Designing a nanobody against TsaE

One arginine stood out at the binding site: rising from a strand of the target, it met a backbone hydrogen bond, a salt bridge and an aromatic ring from the starting nanobody all at once. The target was the tRNA threonylcarbamoyladenosine biosynthesis protein TsaE from Clostridia, and the binder was a 125-residue VHH. All structures and binding effects described here came from computer prediction, and none from a bench experiment.

Target sequence: MGTRSGIRKKTTKSAAQTVREGMKLAGELQPGDIVLLSGDLGAGKTHFTKGILKGLGAAEDAVSPSFTIVNEHRTGRVPLIHMDVYRLGDIDELYELGFEEYLTGEAVVVIEWADKFPELAELPGRVFSVDIRRRDDIDPDRREIRTRRPDGREDNKC

Starting nanobody: EVQLVESGGGLVEAGGSLRLSCVASGLSSNIDILAWFRQVPGQEREFVSHIELDDGSTYYADSVKGRFTISRDNAKNAMYLQMNELKPDDTAVYYCAAKAFIGTDDNDPKKYLFWGQGTQVTVSS

In silico complex, binder last:
């Protein structure tokens, strides 16, 4: 039994606001952190990643790595490895691409479509999970962002 | 280690009721969703119901809405499925499952990492 992290909930009403939420998260990130992004097509995962890159001070902008699988961004205060696992058939393919090499602790790893492989949430270290949901029933520009931060409590006897 | 242990299955006549229990232990602090699935031999596992641990929100498959109720008891680390007005079509092995907060499709069994061994429910006509 340890201290349980709460889930932070936030509503955005534009792509720019979703980018800004990514910028805010970047302020909490350290080398070696893993950010797992989920949400349907068009939910804003890549906009959120653009925010993270901007918050890290990177010179380049994020584009979805859906074709390339992995994009590396090394101009900010911490390298960011941006992955999209949508096209992968199983988690073994991710490891065949050299995934473990990105877990060396020097970079932040951001993975889009991460819920395809639930094992990713059990990776060691600091894992952030971010779910971005469309609310077209209310407003086509509305997004609900739910964030689970890693448990950081000092008095955890575990 | 993570363990999910189901109980409460059995044989019941159509129109009857059963209450299933799932006792969870060893779950990491990352687990946020508990669910019930069911499976008939030769078929894929079918979503029945899930409950979100942070606020208690519940969801049900259309085939069980109004008849089944999911609940939990935090003090006992237990989840329950109250099944009323049972039909022969409800005959299946019922599984308890758990997942971390990741993704939007909590009805997809492929999104669940931890599973119990199942308990048989048989509804006779």
């Amino acid at each position: 039994m340890g201290t349980r992290s709460g889930i932070r909930k936030k509503t955005t009403k534009s792509a720019a606001q979703t980018v800004r939420e990514g910028m805010k998260l970047a302020g909490e990130l350290q080398p070696g952190d893993i950010v797992l992004l989920s949400g349907d097509l068009g939910a804003g995962k890549t906009h959120f990643t653009k925010g993270i890159l901007k918050g890290l001070g990177a010179a380049e902008d994020a584009v979805s790595p859906s074709f390339t699988i992995v994009n590396e961004h090394r101009t900010g205060r911490v390298p960011l490895i941006h992955m999209d696992v949508y096209r992968l058939g199983d988690i073994d393919e991710l490891y065949e691409l050299g995934f473990e090499e990105y877990l060396t602790g020097e970079a932040v790893v951001v993975i889009e479509w991460a819920d395809k492989f639930p094992e990713l949430a059990e990776l060691p270290g600091r894992v952030f999970s971010v779910d971005i949901r469309r609310r077209d029933d209310i407003d086509p520009d509305r997004r609900e962002i739910r964030t689970r931060r890693p448990d950081g409590r000092e008095d955890n006897k575990c | 280690e993570v363990q999910l242990v189901e109980s409460g299955g059995g044989l019941v006549e159509a129109g009857g009721s059963l209450r299933l229990s799932c006792v969870a232990s060893g779950l990491s602090s990352n687990i946020d969703i508990l669910a019930w699935f069911r499976q008939v031999p030769g078929q894929e596992r079918e979503f029945v119901s899930h409950i979100e641990l942070d606020d208690g929100s519940t969801y049900y498959a259309d085939s069980v809405k109004g008849r089944f109720t999911i609940s939990r008891d935090n003090a006992k680390n237990a989840m329950y499925l109250q099944m009323n007005e049972l039909k022969p079509d409800d005959t299946a092995v019922y599984y308890c499952a758990a997942k971390a907060f990741i993704g939007t499709d909590d009805n997809d069994p492929k999104k669940y990492l931890f599973w119990g061994q199942g308990t048989q429910v048989t509804v006779s006509s």

Residues are numbered sequentially along each chain, without an antibody numbering scheme. The arginine was target R148, which shared the strand portion of the site with L36, S38, S129, D131 and R146. Beside them lay a helical stretch, from A114 to E122, rich in acidic residues. Each mutant was made from the best design so far, the incumbent, and compared with it. Substitutions always refer to the nanobody.

1. L53W enlarged a CDR2 leucine that rested against target R4. The substitution was predicted to be neutral, and the starting design remained the incumbent. The tryptophan also lay against R4. Elsewhere, binder D32 settled against target R148, while binder D54 lost its salt bridge to target K9. The larger ring apparently offered little that leucine had not.

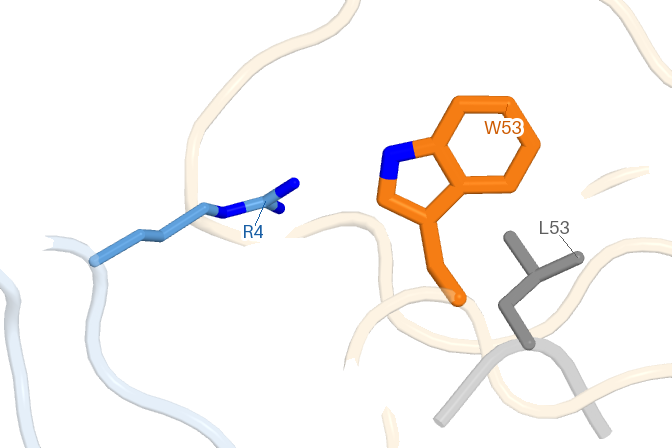
L53W beside target R4, with the old side chain in gray, the new one in orange and target residues in blue. Throughout, dashed lines are the polar contacts of just the one model drawn; the text follows the consensus of the predictions, so the two can differ.

2. F101N replaced the CDR3 phenylalanine that nestled among target I7, S129, D131, R146 and R148. It was predicted to impair binding severely and was discarded. The mutant could not be placed reliably on the target, so its contacts were unknown. An aromatic ring can lie against both an isoleucine and the long stems and flat tips of arginines, a job for which a small polar amide was probably ill suited.

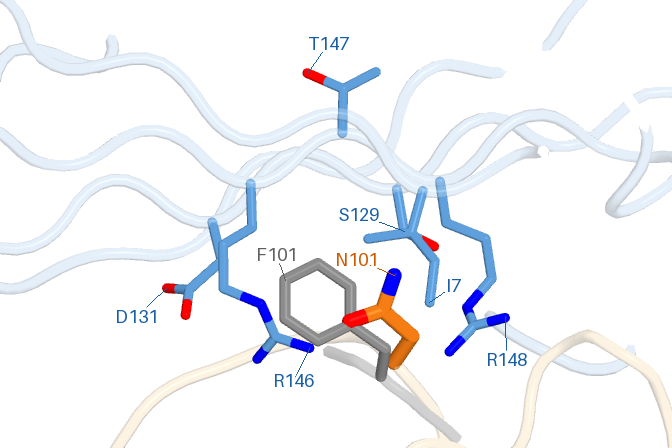
F101N with target I7, S129, D131, R146 and R148.

3. L53Y put a tyrosine in place of the leucine touching target R4. Binding was predicted to be essentially unchanged, and the incumbent stayed. The tyrosine kept no consistent contact with the target. Since leucine, tryptophan and tyrosine fared alike, the contact with R4 seemed to contribute little.

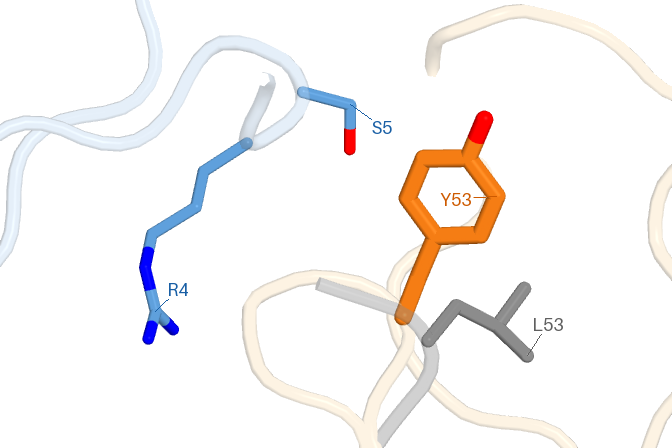
L53Y near target R4 and S5.

4. K111S shortened a CDR3 lysine that lay against target D115 and formed a salt bridge with it. This was predicted to diminish binding, so the lysine was retained. No dependable arrangement of the complex emerged. Serine has neither the reach nor the positive charge of lysine, and the likely cost was the link to D115.

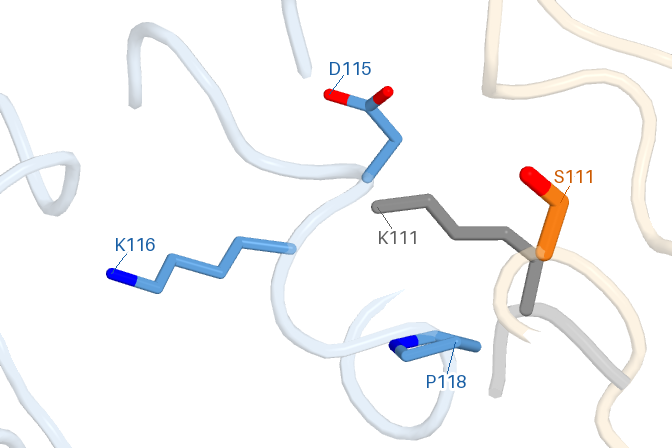
K111S with target D115, K116 and P118.

5. L113V trimmed a CDR3 leucine that leaned on target E119 and E122. The mutant was predicted to be deleterious and was set aside. Its position on the target was uncertain. Glutamates offer nonpolar carbon stems as well as charged tips, and valine, shorter and branched closer to the backbone, may have been unable to cover them as leucine did.

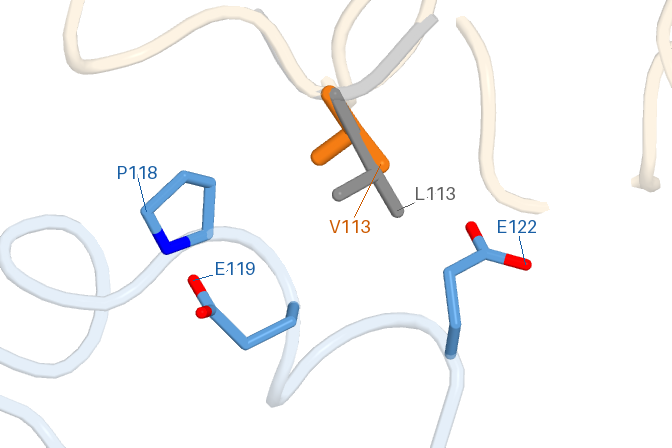
L113V with target P118, E119 and E122.

6. A100P changed a CDR3 alanine that only grazed target A121. It was predicted to improve binding, and this mutant became the incumbent. The proline sat firmly against A121, binder I102 gained contact with target P118 and A121, and binder S28 formed a hydrogen bond to target E122. Binder D32 lost its salt bridges to target R4 and R148. Proline adds nonpolar surface and restricts the backbone, so it plausibly both filled a gap and held the loop against the helix.

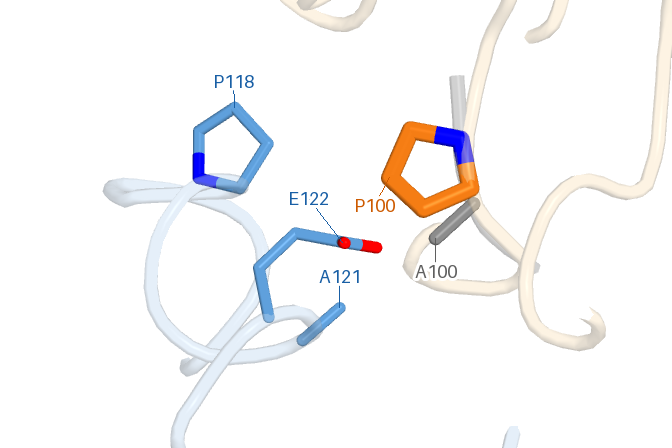
A100P with target P118, A121 and E122.

7. T104S removed a methyl group from a CDR3 threonine in contact with target D131 and R133. The change was predicted to boost binding and was carried forward alongside A100P. The serine only brushed D131, R133 and R146 of the target, while binder D32 regained its salt bridge to target R148. Less local contact thus went with a better result, perhaps because the smaller residue let the loop settle more comfortably.

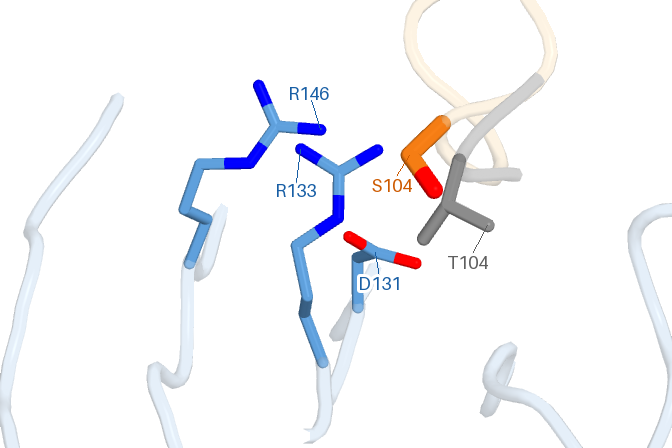
T104S with target D131, R133 and R146.

8. D54E lengthened a CDR2 aspartate that made only glancing contact with target T3, R4 and I7. The prediction was for a neutral effect, and the aspartate stayed. Glutamate reached far enough to lie against I7. Like position 53 next to it, this position seemed tolerant, although only this conservative exchange was tried.

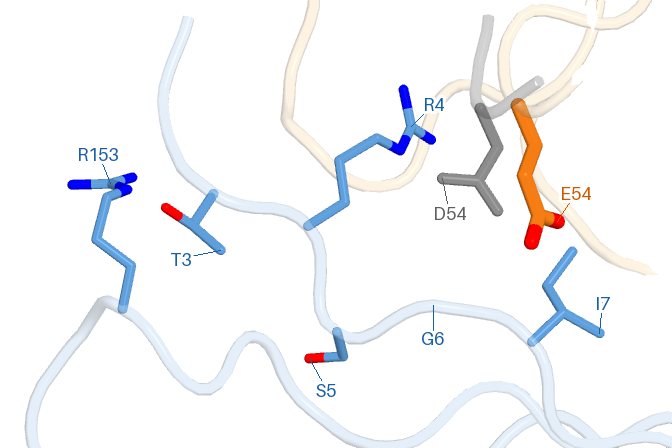
D54E near target T3, R4 and I7.

9. K111G removed the lysine side chain altogether, at a stage when K111 made both a salt bridge to target D115 and a hydrogen bond to its backbone. Binding was predicted to diminish sharply, and the mutant was dropped. Glycine made only faint contact with target P118. Both links to D115 were gone, and the added backbone flexibility may have compounded the loss.

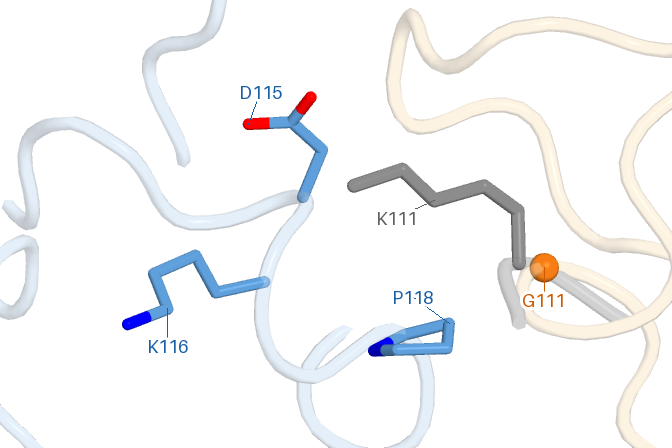
K111G with target D115, K116 and P118.

10. L113Y introduced an aromatic ring where leucine now covered target P118, E119 and E122. It was predicted to be strongly deleterious, leaving the incumbent in place. The prediction yielded no trustworthy binding mode. With valine also falling short, the position appeared to need a particular size and shape, and a long, rigid tyrosine probably could not fit against the helix.

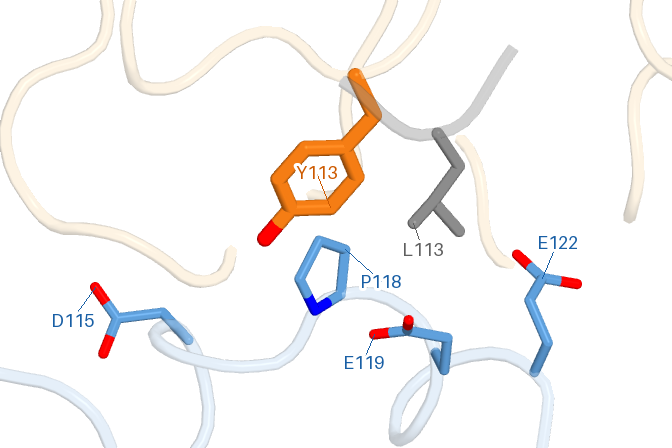
L113Y with target D115, P118, E119 and E122.

11. S104L placed a bulky nonpolar side chain where serine lightly touched target D131, R133 and R146. The substitution was predicted to impair binding and was not kept. Leucine nevertheless pressed against target G39, D131 and R133, and its backbone hydrogen-bonded to R133. Binder G103 also gained a backbone hydrogen bond to target D131. These added contacts did not explain the result, but serine's advantage over both threonine and leucine suggested that bulk was unwelcome beside these charged residues.

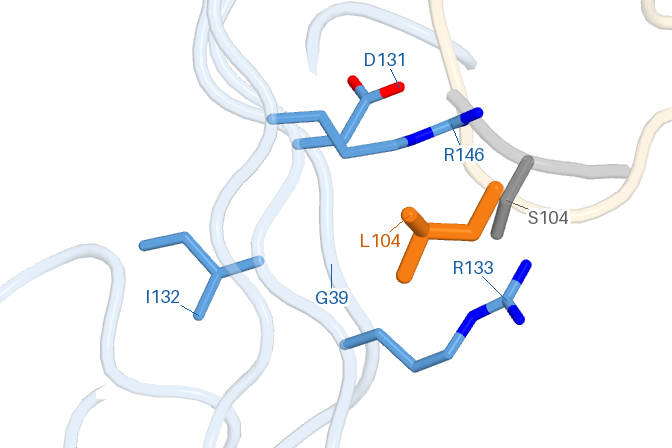
S104L with target G39, D131, R133 and R146.

12. K111A left just a methyl group in place of the lysine that held target D115 by its side chain and backbone. Predicted binding diminished, and the incumbent was unchanged. Alanine merely skimmed target P118. Binder F114 came against target E122, but binder I102 lost touch with target L36. The penalty was milder than with glycine, consistent with alanine keeping the backbone more restrained while still forfeiting D115.

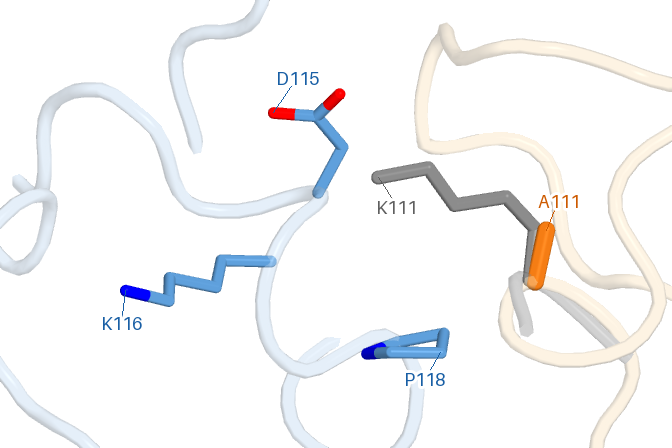
K111A with target D115, K116 and P118.

13. F101N was tried again, now in the presence of A100P and T104S. Here the phenylalanine contacted target I7, S129, D131, R146 and R148, and its backbone hydrogen-bonded to S129. Once more the substitution was predicted to impair binding greatly and was rejected. Asparagine kept the backbone bond and touched R148, but lost I7, D131 and R146, and binder S29 lost its backbone hydrogen bond to target R148. The ring's broad coverage, which the backbone bond could not replace, was probably what mattered.

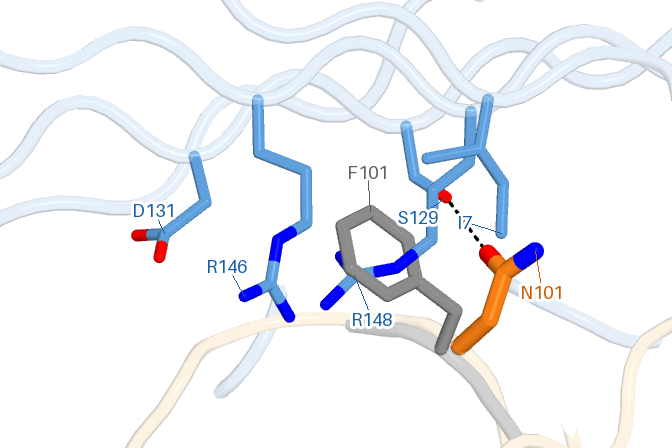
F101N with target I7, S129, D131, R146 and R148.

14. K111N exchanged the lysine bonded to target D115 for a neutral amide. This was predicted to be deleterious, so lysine stayed. Asparagine came only marginally into contact with target D115 and P118, and binder D32 lost its salt bridge to target R148. An ability to donate hydrogen bonds was apparently not enough. Every replacement here was both shorter and uncharged, so the roles of reach and charge could not be separated.

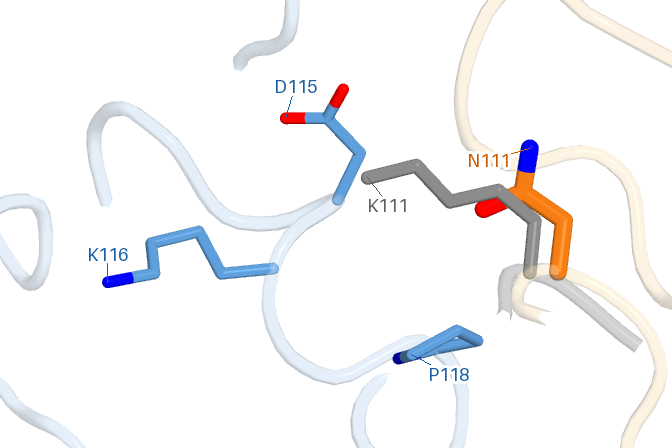
K111N with target D115, K116 and P118.

15. G103A added a methyl group to a CDR3 glycine whose backbone hydrogen-bonded to target S38. It was predicted to diminish binding and was discarded. The alanine lay against target D115, and the backbone bond to S38 passed to binder I102. The salt bridge from binder D32 to target R148 disappeared. The loop seemed to have shifted, suggesting that its preferred path relied on the small size or conformational freedom of glycine.

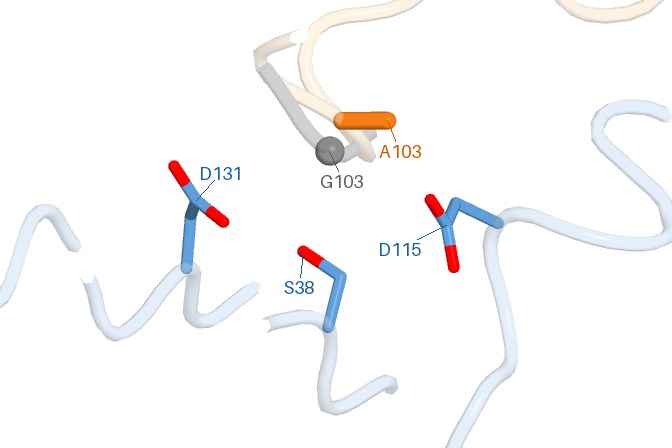
G103A with target S38, D115 and D131.

16. P100Y replaced the proline resting on target A121 with tyrosine. Binding was predicted to be impaired, and proline was retained. The tyrosine contacted A121 and E122 of the target and hydrogen-bonded to E122, so lost contacts were no explanation. Proline's lead over both a smaller and a larger residue fitted the idea that its hold on the backbone counted for more than surface area.

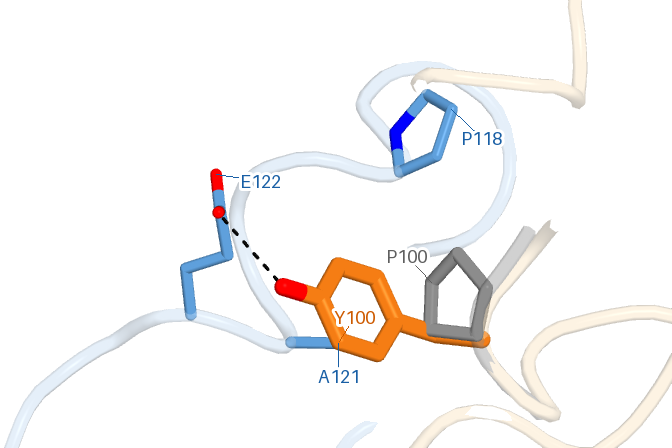
P100Y with target P118, A121 and E122.

17. E52R reversed the charge of a CDR2 glutamate, which had formed a salt bridge with target R146 in the starting design but had no persistent target contact in the incumbent. The reversal was predicted to be beneficial, and it joined A100P and T104S in a new incumbent. The arginine sat near R146, an ordinarily repulsive pairing, and binder D32 lost its salt bridge to target R148. The contacts did not account for the gain, which therefore gave no general rule about charge at this spot.

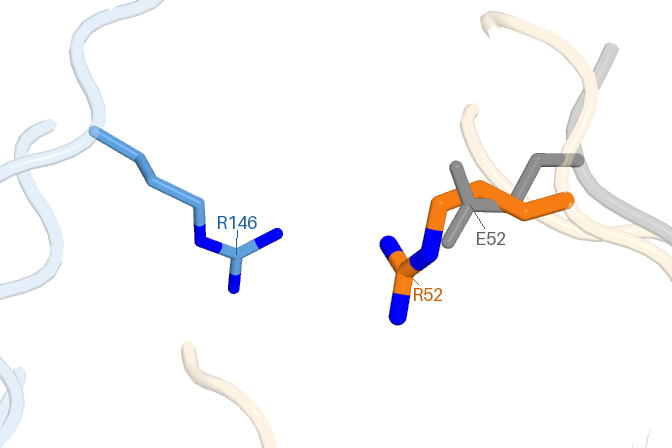
E52R beside target R146.

18. I31Y enlarged a CDR1 isoleucine that just reached target E122. The mutant was predicted to diminish binding and was not adopted. The tyrosine hydrogen-bonded to E122, while binder S28 lost its own bond to that residue. Binder P100 and L113 gained contact with target P118 and E122 respectively, but binder I102 lost target A121. The tyrosine may simply have traded one hydrogen bond for another while disturbing the fit along the helix.

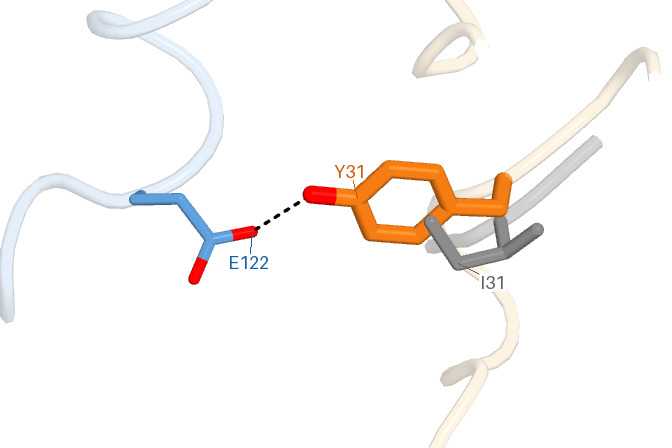
I31Y beside target E122.

The best design overall was mutant 17, carrying E52R+A100P+T104S. It was predicted to improve binding greatly over the starting nanobody, with moderate confidence in the modelled interface.

Final nanobody: EVQLVESGGGLVEAGGSLRLSCVASGLSSNIDILAWFRQVPGQEREFVSHIRLDDGSTYYADSVKGRFTISRDNAKNAMYLQMNELKPDDTAVYYCAAKPFIGSDDNDPKKYLFWGQGTQVTVSS

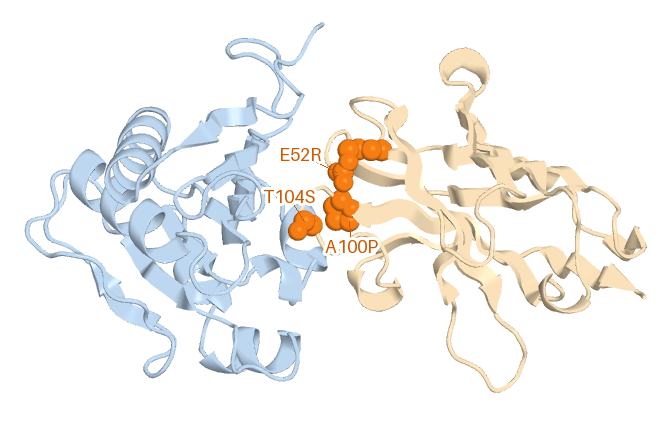
The final complex, with the target in pale blue, the nanobody in pale orange and the side chains that differ from the start as orange spheres.

The predictions favored an interface carried mainly by CDR3. On the strand side, they called for the aromatic ring of binder F101 among target I7, S129, R146 and R148. On the helical side, they favored the long, positive K111, which in the final model still hydrogen-bonded to the backbone of target D115, and the medium-sized, nonpolar L113 over target P118 and E119. Binder I102 spanned target L36 and the helix, while binder S28, S29 and N30 hydrogen-bonded to target E122, R148 and A121, though none of these binder positions was varied.

Around those contacts, the predictions preferred a rigid proline at binder position 100, glycine at 103 and a small serine at 104. Arginine was favored at 52 for unclear reasons, and positions 53 and 54 tolerated the changes tried. The predictions argued against a small polar residue at 101, short uncharged residues at 111, valine or tyrosine at 113, and extra bulk at 31, 100, 103 or 104, even where that bulk brought a new contact or hydrogen bond.